The target is a halobacterial output domain-containing protein from Halobellus.

Target sequence: MPISDDEWESGREWTDTERAVAEFLDAVAPRAYAVAELHQLFVDGGTVTVPESDESGLDVVRDEDAEQEFDSDTSRVDVAPMDVTERELRAAANGLRDAEYLDSKAIRTADGFVTHYRRCDCGMF

The binder is a nanobody, with this starting sequence: QLQLVESGGGLVQAGGSMRLSCAASRNFGIHFMGWHRQAPGKQRELVAKISDFVAFWADSVKGRFTISRDNTKNTVYLQMNSLKVEDTAVYYCAASLGFVGDTYWGQGTQVTVSS

The two are predicted to dock like this:
């Protein structure tokens, strides 16, 4: 059923921060990131290298020597720098999760549990 | 609806360069624009895509291909340098609407790299 004009006008527009988070996590899927990692990347800008494994994105053998061997078989993602805070990024990531664009999990780290976000594959079969 | 008009392509010698262009009929709702290619007997593969904030390149073309976008003209460009015979393929412009929206395709342009 098509929505009404009133329903359309009440719709939510995504912010630049939400778009950037969504676009980045889509480009690096299925890798997951914490907000602090996103913040450092988005503030500085830069290049992220994603290994082109068969899928699953296996990174269990990521040491310094293995990383050098992966450079020739890795995809590249460039991120433009943007003026953003961790608070803004967290709000964006949570909004995208609530819209079911992202999945999140709390992961045990040395500093306790830290939420990580990745592109949701719930509509992808 | 959204139409994508590709230009460029053709025959080039290995080591040469070529630039592809793709103009979109509108820019409202466009999230990513990019290029895919399909070599004979192979599946179509993503080559590069770009948005306002992120750019992606497949490993096979990084360092050789550059993607850029001119939003004032609703146009994406693929600059291909140091071309190799294995770059021979039909190149398709693609645009996606929204994060989960439909993907629209151009009709494709042949790039042939001769040795």
């Amino acid at each position: 059923m098509p929505i009404s004009d009133d329903e359309w006008e009440s719709g939510r527009e995504w912010t630049d921060t939400e778009r950037a988070v969504a676009e980045f996590l889509d480009a690096v899927a299925p890798r997951a990131y914490a907000v602090a990692e996103l913040h450092q990347l988005f503030v500085d800008g830069g290049t992220v290298t994603v290994p082109e494994s068969d899928e699953s994105g296996l990174d269990v053998v990521r040491d310094e020597d293995a990383e050098q061997e992966f450079d020739s078989d890795t995809s590249r993602v460039d991120v433009a720098p943007m003026d953003v805070t961790e608070r803004e990024l967290r709000a964006a990531a949570n909004g995208l999760r609530d819209a079911e664009y992202l999945d999140s999990k709390a992961i045990r780290t040395a500093d306790g549990f830290v939420t990580h976000y990745r592109r949701c594959d719930c509509g992808m079969f | 609806q959204l139409q994508l008009v590709e230009s460029g392509g053709g025959l080039v010698q290995a080591g040469g360069s070529m630039r592809l262009s793709c103009a979109a009929s509108r820019n409202f709702g466009i999230h990513f624009m990019g290029w895919h290619r399909q070599a004979p007997g192979k599946q179509r593969e993503l080559v590069a895509k770009i948005s306002d904030f992120v750019a992606f390149w497949a490993d096979s073309v990084k360092g050789r291909f550059t993607i850029s976008r001119d939003n004032t003209k609703n146009t994406v460009y693929l600059q291909m340098n140091s071309l190799k015979v294995e770059d021979t393929a039909v190149y398709y412009c693609a645009a996606s609407l929204g994060f989960v929206g439909d993907t629209y395709w151009g009709q494709g342009t042949q790039v042939t790299v001769s040795s």

The site on the target combines a helix face running from Asp16 to Ala27, a strand from Thr74 to Val79, and a loop carrying Glu100 and Tyr101. The nanobody's CDR2 pairs with the strand and leans on the helix, CDR1 meets the helix, and CDR3 reaches both helix and loop. Residues are numbered sequentially along each chain, without an antibody numbering scheme. All structures and binding effects here are computed rather than measured, and may be mistaken.

Each trial is compared with the parent sequence, the best design up to that point.

## Trial 1: Position 54

What does V54R do in CDR2?

Prediction: The modelled interaction gets weaker. Val54 rests against the target's Glu23 and Phe24, whereas the arginine variant finds no reliable binding arrangement. A long, charged side chain probably suits this partly aromatic surface poorly. Valine stays.

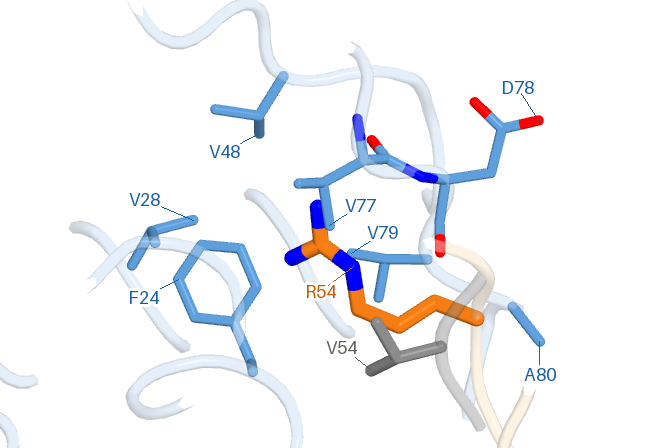
V54R laid onto the parent's pose near target Phe24, Val77 and Val79, with the old side chain gray, the new one orange and target residues blue. Only one of the repeated predictions is pictured each time, with dashes for its possible hydrogen bonds; a bond that most other predictions lack is treated as absent in the text.

## Trial 2: Position 31

How does CDR1 respond to H31N?

Prediction: This change is predicted to improve binding. His31 lies against the target's Glu23 and hydrogen-bonds to it, while the smaller Asn31 only grazes target Arg19 and Glu23. The contacts do not explain the gain. H31N enters the parent sequence.

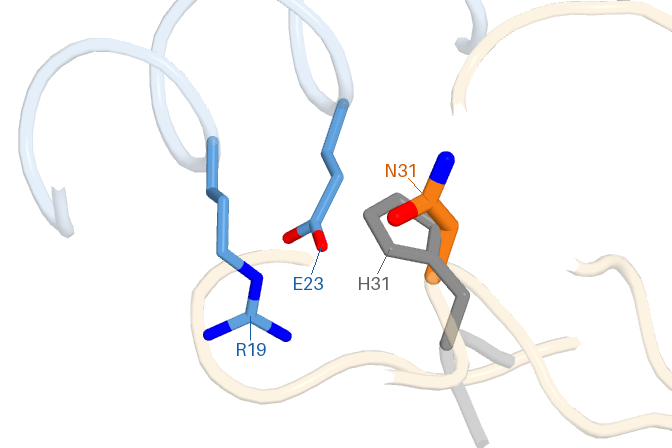
H31N beside target Arg19 and Glu23.

## Trial 3: Position 51

What follows when S51N exchanges a CDR2 hydroxyl for an amide?

Prediction: The variant is expected to be a much weaker binder. Ser51 sits against the target's Glu23 and forms a hydrogen bond with it; with asparagine, the binder cannot be placed reliably. An amide can also donate hydrogen bonds, so size or geometry may be the difficulty. Serine stays.

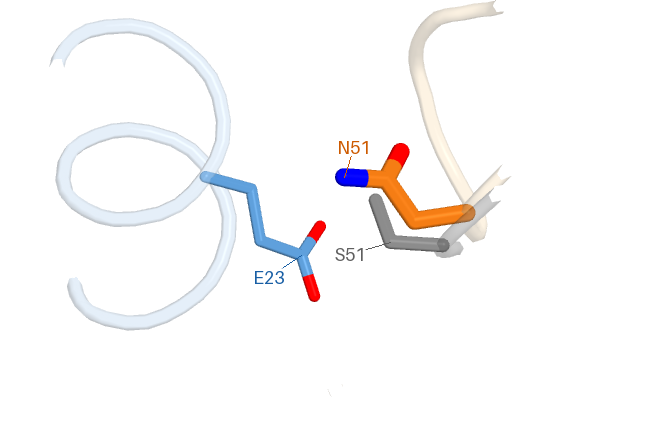
S51N beside target Glu23.

## Trial 4: Position 29

What happens when G29W puts a large ring into CDR1?

Prediction: The modelled interaction gets much weaker. Gly29 has no consistent contact with the target, yet replacing it leaves the complex uncertain. The loop may need glycine's backbone freedom or lack room for tryptophan. Glycine is kept.

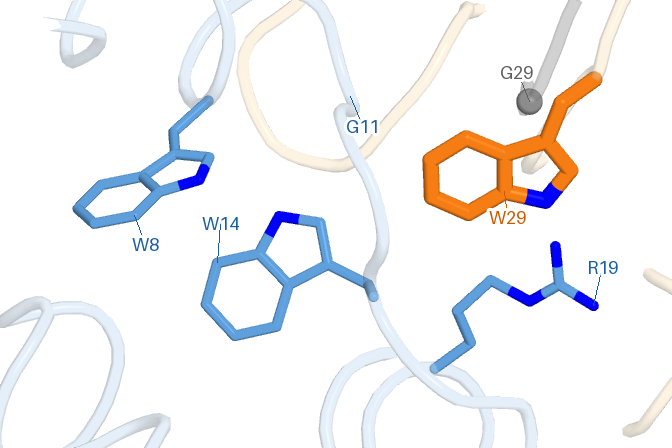
G29W near target Trp8, Trp14 and Arg19.

## Trial 5: Positions 55, 56 and 100

How does A55I/F56V/V100R fare across CDR2 and CDR3?

Prediction: The combination is predicted to improve binding greatly. Ile55 keeps alanine's backbone hydrogen bond to target Asp78. Val56 settles against target Val77, a good hydrophobic match, where Phe56 lay on target Ser75. Arg100 trades valine's contact with target Tyr101 for a hydrogen bond to the backbone of target Cys120, despite approaching the target's like-charged Arg119.

Among the shifts elsewhere, binder Phe53 reaches target Met82 but loses its backbone bond to target Ala80, binder Asp59 pairs its backbone with target Thr74, and binder Lys49 loses its salt bridge to target Asp26. No single change can take the credit, and all three are carried forward.

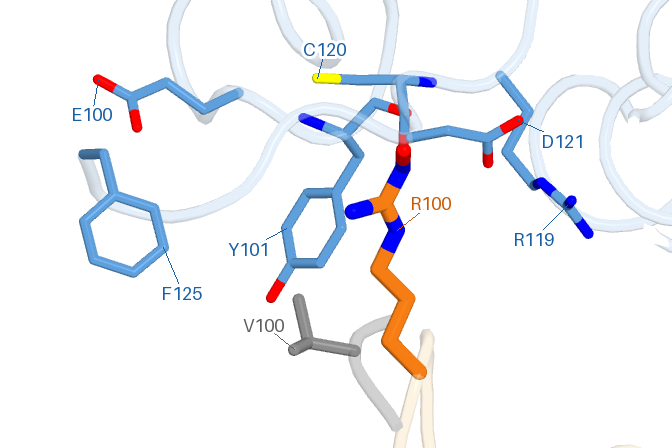
V100R among target Glu100, Tyr101, Arg119 and Cys120.

## Trial 6: Positions 54, 55 and 99

What is the effect of V54H/I55V/F99T?

Prediction: A much weaker binder is expected. His54 retains valine's neighbours, reaches target Phe42 and Val79, and hydrogen-bonds to the backbone of target Ala20. Val55 preserves the strand pairing. Thr99 still touches target Tyr101 but loses phenylalanine's contact with target Ala22. Burying a polar ring at 54 or removing an aromatic one at 99 could be costly. The parent sequence stands.

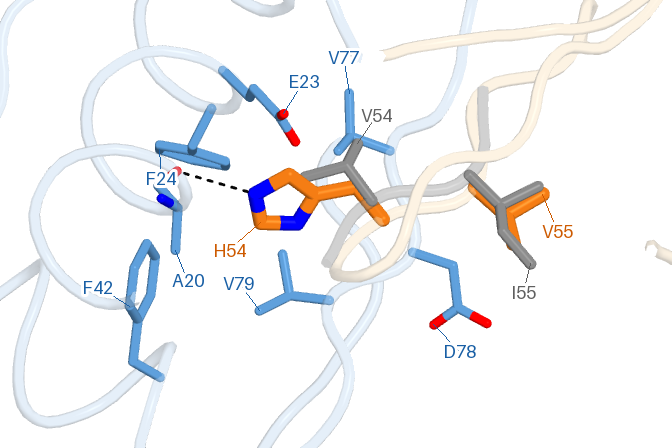
V54H/I55V with target Ala20, Phe24, Phe42, Asp78 and Val79.

## Trial 7: Position 32

Does a positive charge in CDR1, through F32R, make a difference?

Prediction: The modelled interaction stays about the same. Phe32 leans on target Glu23, while Arg32 forms a salt bridge with target Asp26. The new charge pair may simply offset the lost ring contact. Phenylalanine remains.

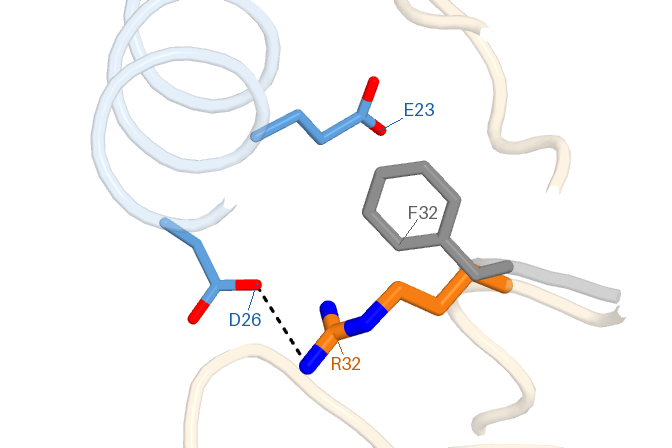
F32R beside target Glu23 and Asp26.

## Trial 8: Positions 57 and 100

What comes of the smaller side chains in W57Y/R100S?

Prediction: The pair is predicted to impair binding. Tyr57 holds the backbone bond to target Arg76 but lacks tryptophan's packing against that residue and target Asp78. Ser100 loses the bond to target Cys120 and finds no lasting partner. Either loss might matter, and neither change is kept.

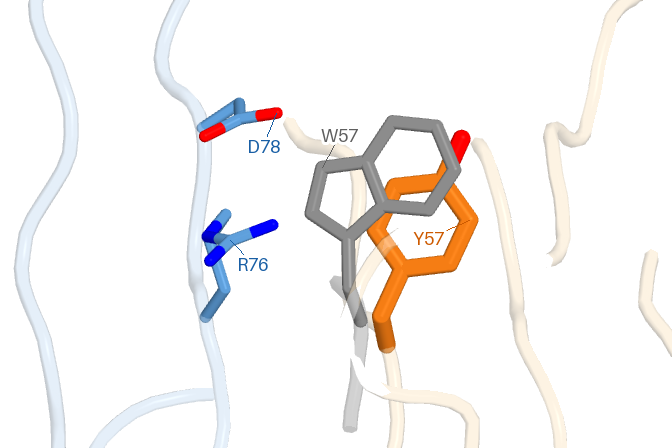
W57Y beside target Arg76 and Asp78.

## Trial 9: Positions 53, 58 and 99

How does the interface take F53L/A58N/F99I?

Prediction: The modelled interaction becomes far weaker. Phe53 covers the target's Asp16, Arg19, Ala20 and Met82; leucine keeps only Ala20 and Met82, though its backbone bonds to target Ala80. Binder position 58 stays peripheral, and Ile99 adds target Trp14 to the existing Ala22 and Tyr101 contacts. Flat rings may fit this helix better than branched chains, but the effects are not separated. All three changes are dropped.

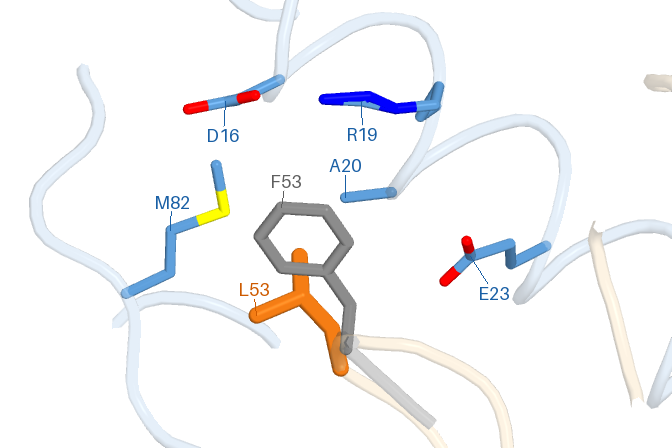
F53L with target Asp16, Arg19, Ala20 and Met82.

## Trial 10: Position 54

What about V54N, which brings a polar group of similar size?

Prediction: This is expected to be a far weaker binder. Asn54 leaves the target's Glu23 and Phe24 and touches its Val77 instead. Because the change comes alone, it suggests that this position needs nonpolar packing, as an amide is costly to remove from water without a bonding partner. Valine is retained.

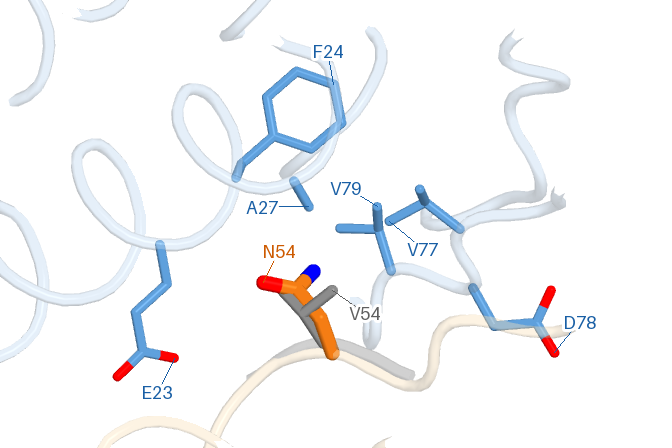
V54N among target Glu23, Phe24 and Val77.

## Trial 11: Position 55

What does proline do in I55P?

Prediction: It is predicted to impair binding severely. Ile55 bonds backbone to backbone with target Asp78, and the proline variant yields no dependable complex. Proline lacks an amide hydrogen and constrains the chain, so it probably disrupts the strand pairing. Isoleucine stays.

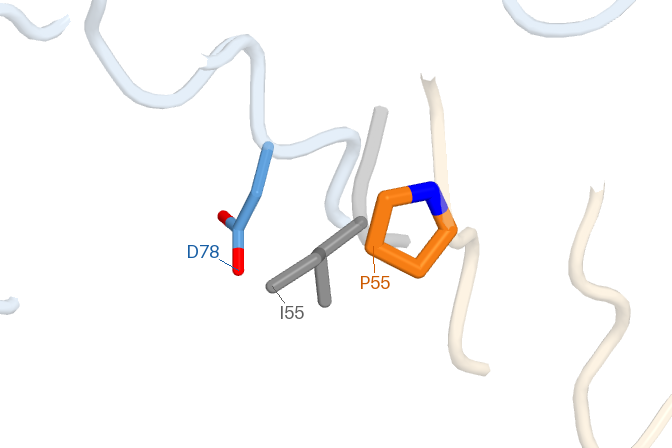
I55P opposite target Asp78.

## Trial 12: Positions 52, 56 and 100

Where does D52R/V56P/R100S lead?

Prediction: The modelled interaction weakens sharply. Reversing the charge of binder Asp52 moves its salt bridge from target Arg19 to target Asp16. Pro56 touches target Ala27 instead of Val77, and Ser100 merely brushes target Arg119, without the Cys120 bond. Proline within the paired strand is a plausible cause, though any of the three may contribute. None is kept.

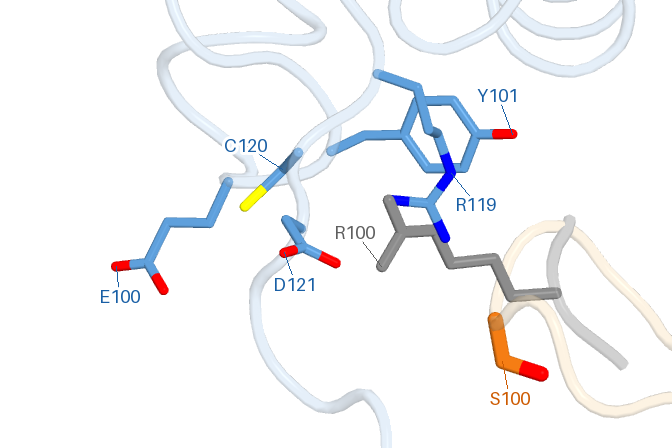
R100S near target Glu100, Tyr101, Arg119 and Cys120.

## Trial 13: Positions 53 and 100

How does F53Y/R100N compare with the parent sequence?

Prediction: It is expected to be a weaker binder. Tyr53 keeps the helix contacts and adds hydrogen bonds to target Asp16 and the backbone of target Ala80, but loses target Met82. Asn100 rests on target Tyr101 instead of bonding to Cys120. The whole binder also shifts, making the cause hard to assign. The parent sequence is unchanged.

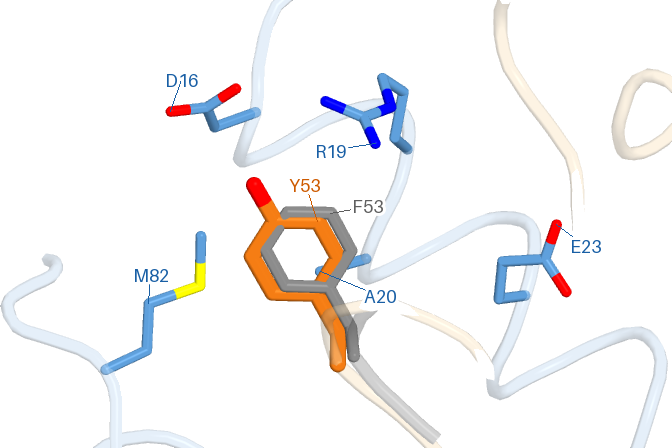
F53Y with target Asp16, Arg19, Ala20 and Met82.

## Trial 14: Position 31

What does the lysine of N31K bring?

Prediction: Binding is predicted to be essentially unchanged. Asn31 hardly reaches target Glu23, whereas Lys31 lies along it and forms a salt bridge with target Asp26. Competition from water may leave that charge pair with little net value. Asparagine remains in the parent sequence.

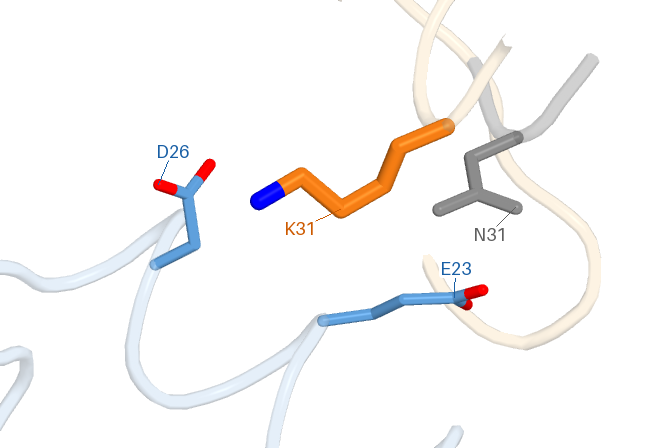
N31K beside target Glu23 and Asp26.

## Trial 15: Position 54

How does an aromatic ring behave in V54F?

Prediction: The modelled interaction holds roughly level. Phe54 keeps the target's Glu23 and Phe24 and extends to its Ala20, Phe42, Val77, Val79 and Met82. There seems to be room here, which points to polarity rather than bulk as the earlier problem. The extra contacts bring no clear predicted gain, so valine stays.

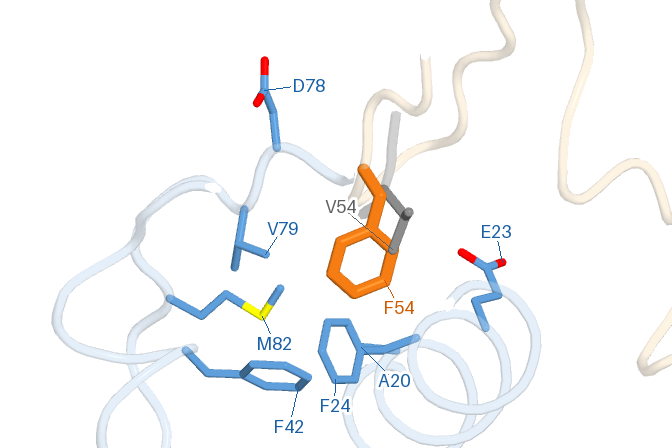
V54F among target Phe24, Phe42, Val79 and Met82.

## Trial 16: Positions 31 and 57

What results from the two amides of N31Q/W57N?

Prediction: The variant is expected to be a stronger binder. The longer Gln31 settles against target Glu23, which asparagine only skimmed. Asn57 gives up tryptophan's packing but preserves the backbone bond to target Arg76. Binder Asp52 and Phe53 also gain contacts with Glu23, while binder Arg100 loses its bond to target Cys120. A closer fit around Glu23 may explain the result, although neither change is isolated. Both join the parent sequence.

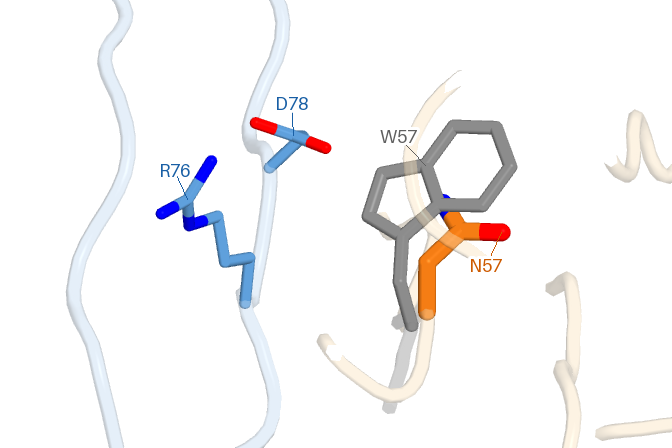
W57N beside target Arg76 and Asp78.

## Trial 17: Positions 32 and 99

What happens when F32I/F99Y replaces two phenylalanines?

Prediction: The modelled interaction gets weaker. Ile32 leaves target Glu23 and scarcely meets target Asp26. Tyr99 keeps target Ala22 but exchanges Tyr101 for Glu23. The binder shifts, and its Gln31 also loses Glu23, suggesting that one or both phenylalanines help seat it. Both are retained.

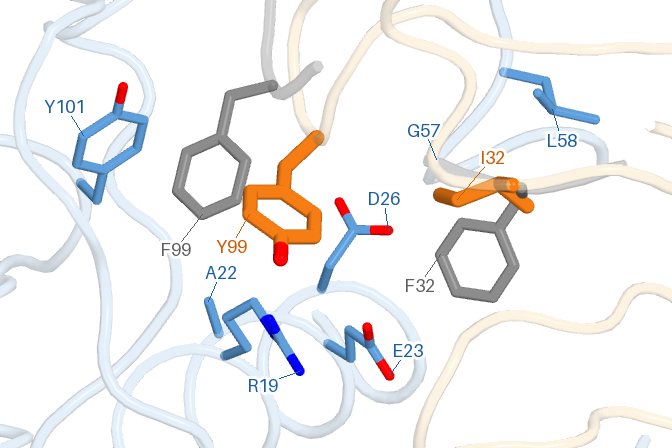
F32I/F99Y near target Ala22, Glu23, Asp26 and Tyr101, with the old binder laid onto the new pose.

## Trial 18: Positions 32, 54 and 99

How does F32L/V54T/F99Y turn out?

Prediction: These changes are predicted to impair binding greatly. Leu32 makes no regular contact, and binder Gln31 again leaves target Glu23. Thr54 bonds to Glu23 through its backbone but loses valine's packing there and on target Phe24. Tyr99 keeps phenylalanine's partners and adds target Trp14. Thinner packing on the helix is a plausible cause, consistent with the other polar residues tried at 54. The variant is set aside.

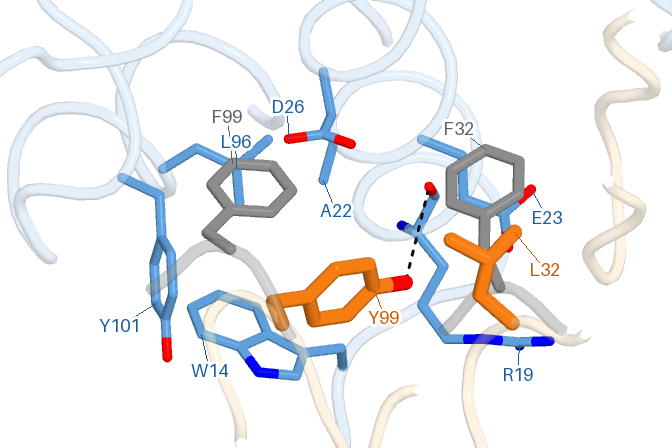
F32L/F99Y with target Trp14, Ala22, Glu23 and Tyr101.

## Trial 19: Position 57

What does N57R do along the paired strand?

Prediction: The variant is expected to bind about equally well. Arg57 preserves the backbone bond to target Arg76 and adds a salt bridge to target Asp78, while binder Asp52 loses its backbone bond to target Glu23. The backbone may matter more than the side chain at this position. Asparagine stays.

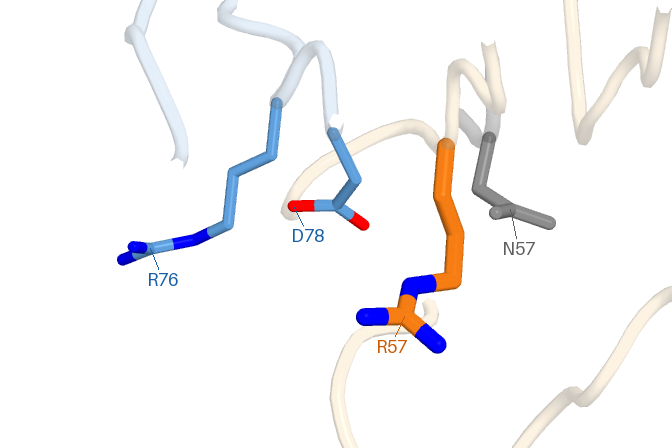
N57R beside target Arg76 and Asp78.

## The resulting design

The best design is that of trial 16, which differs from the start by H31Q/A55I/F56V/W57N/V100R. Its interface is confidently modelled, and it is expected to be a much stronger binder than the starting nanobody.

Final sequence: QLQLVESGGGLVQAGGSMRLSCAASRNFGIQFMGWHRQAPGKQRELVAKISDFVIVNADSVKGRFTISRDNTKNTVYLQMNSLKVEDTAVYYCAASLGFRGDTYWGQGTQVTVSS

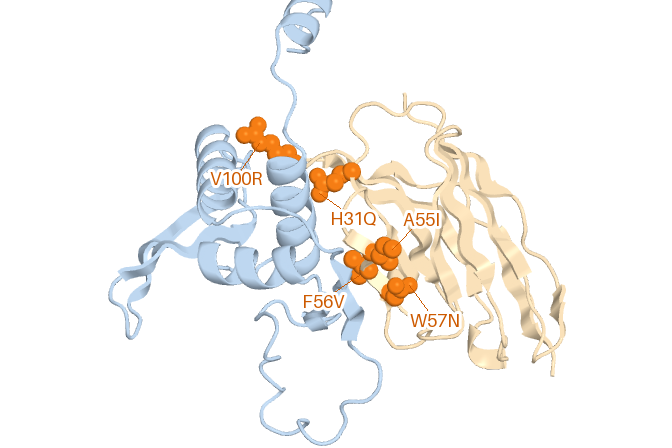
The whole final complex, with the target pale blue, the binder pale orange and the side chains that differ from the start as orange spheres.

## What this target wants

The predictions favor a binder whose residues 55 to 59 run along the target strand, with backbone bonds from Ile55, Asn57 and Asp59 to target Asp78, Arg76 and Thr74, respectively. The favored design has branched hydrophobic residues at 55 and 56, while 57 accepts asparagine or arginine.

On the helix, the predictions favor a close fit around target Glu23, with a small hydroxyl from binder Ser51, packing from Gln31 and Phe32, and nonpolar valine or phenylalanine at 54. Binder Asp52 pairs with target Arg19. Phenylalanine is preferred at binder positions 53 and 99, and arginine at 100, where it ends up in a salt bridge with target Glu100. The evidence for positions 52, 53, 99 and 100 comes only from combined changes.

The models argue against proline in the paired strand, polar or charged residues at 54, and extra bulk at Gly29 or Ser51. Added salt bridges to target Asp26 or Asp78 are tolerated, but leave predicted binding about where it was.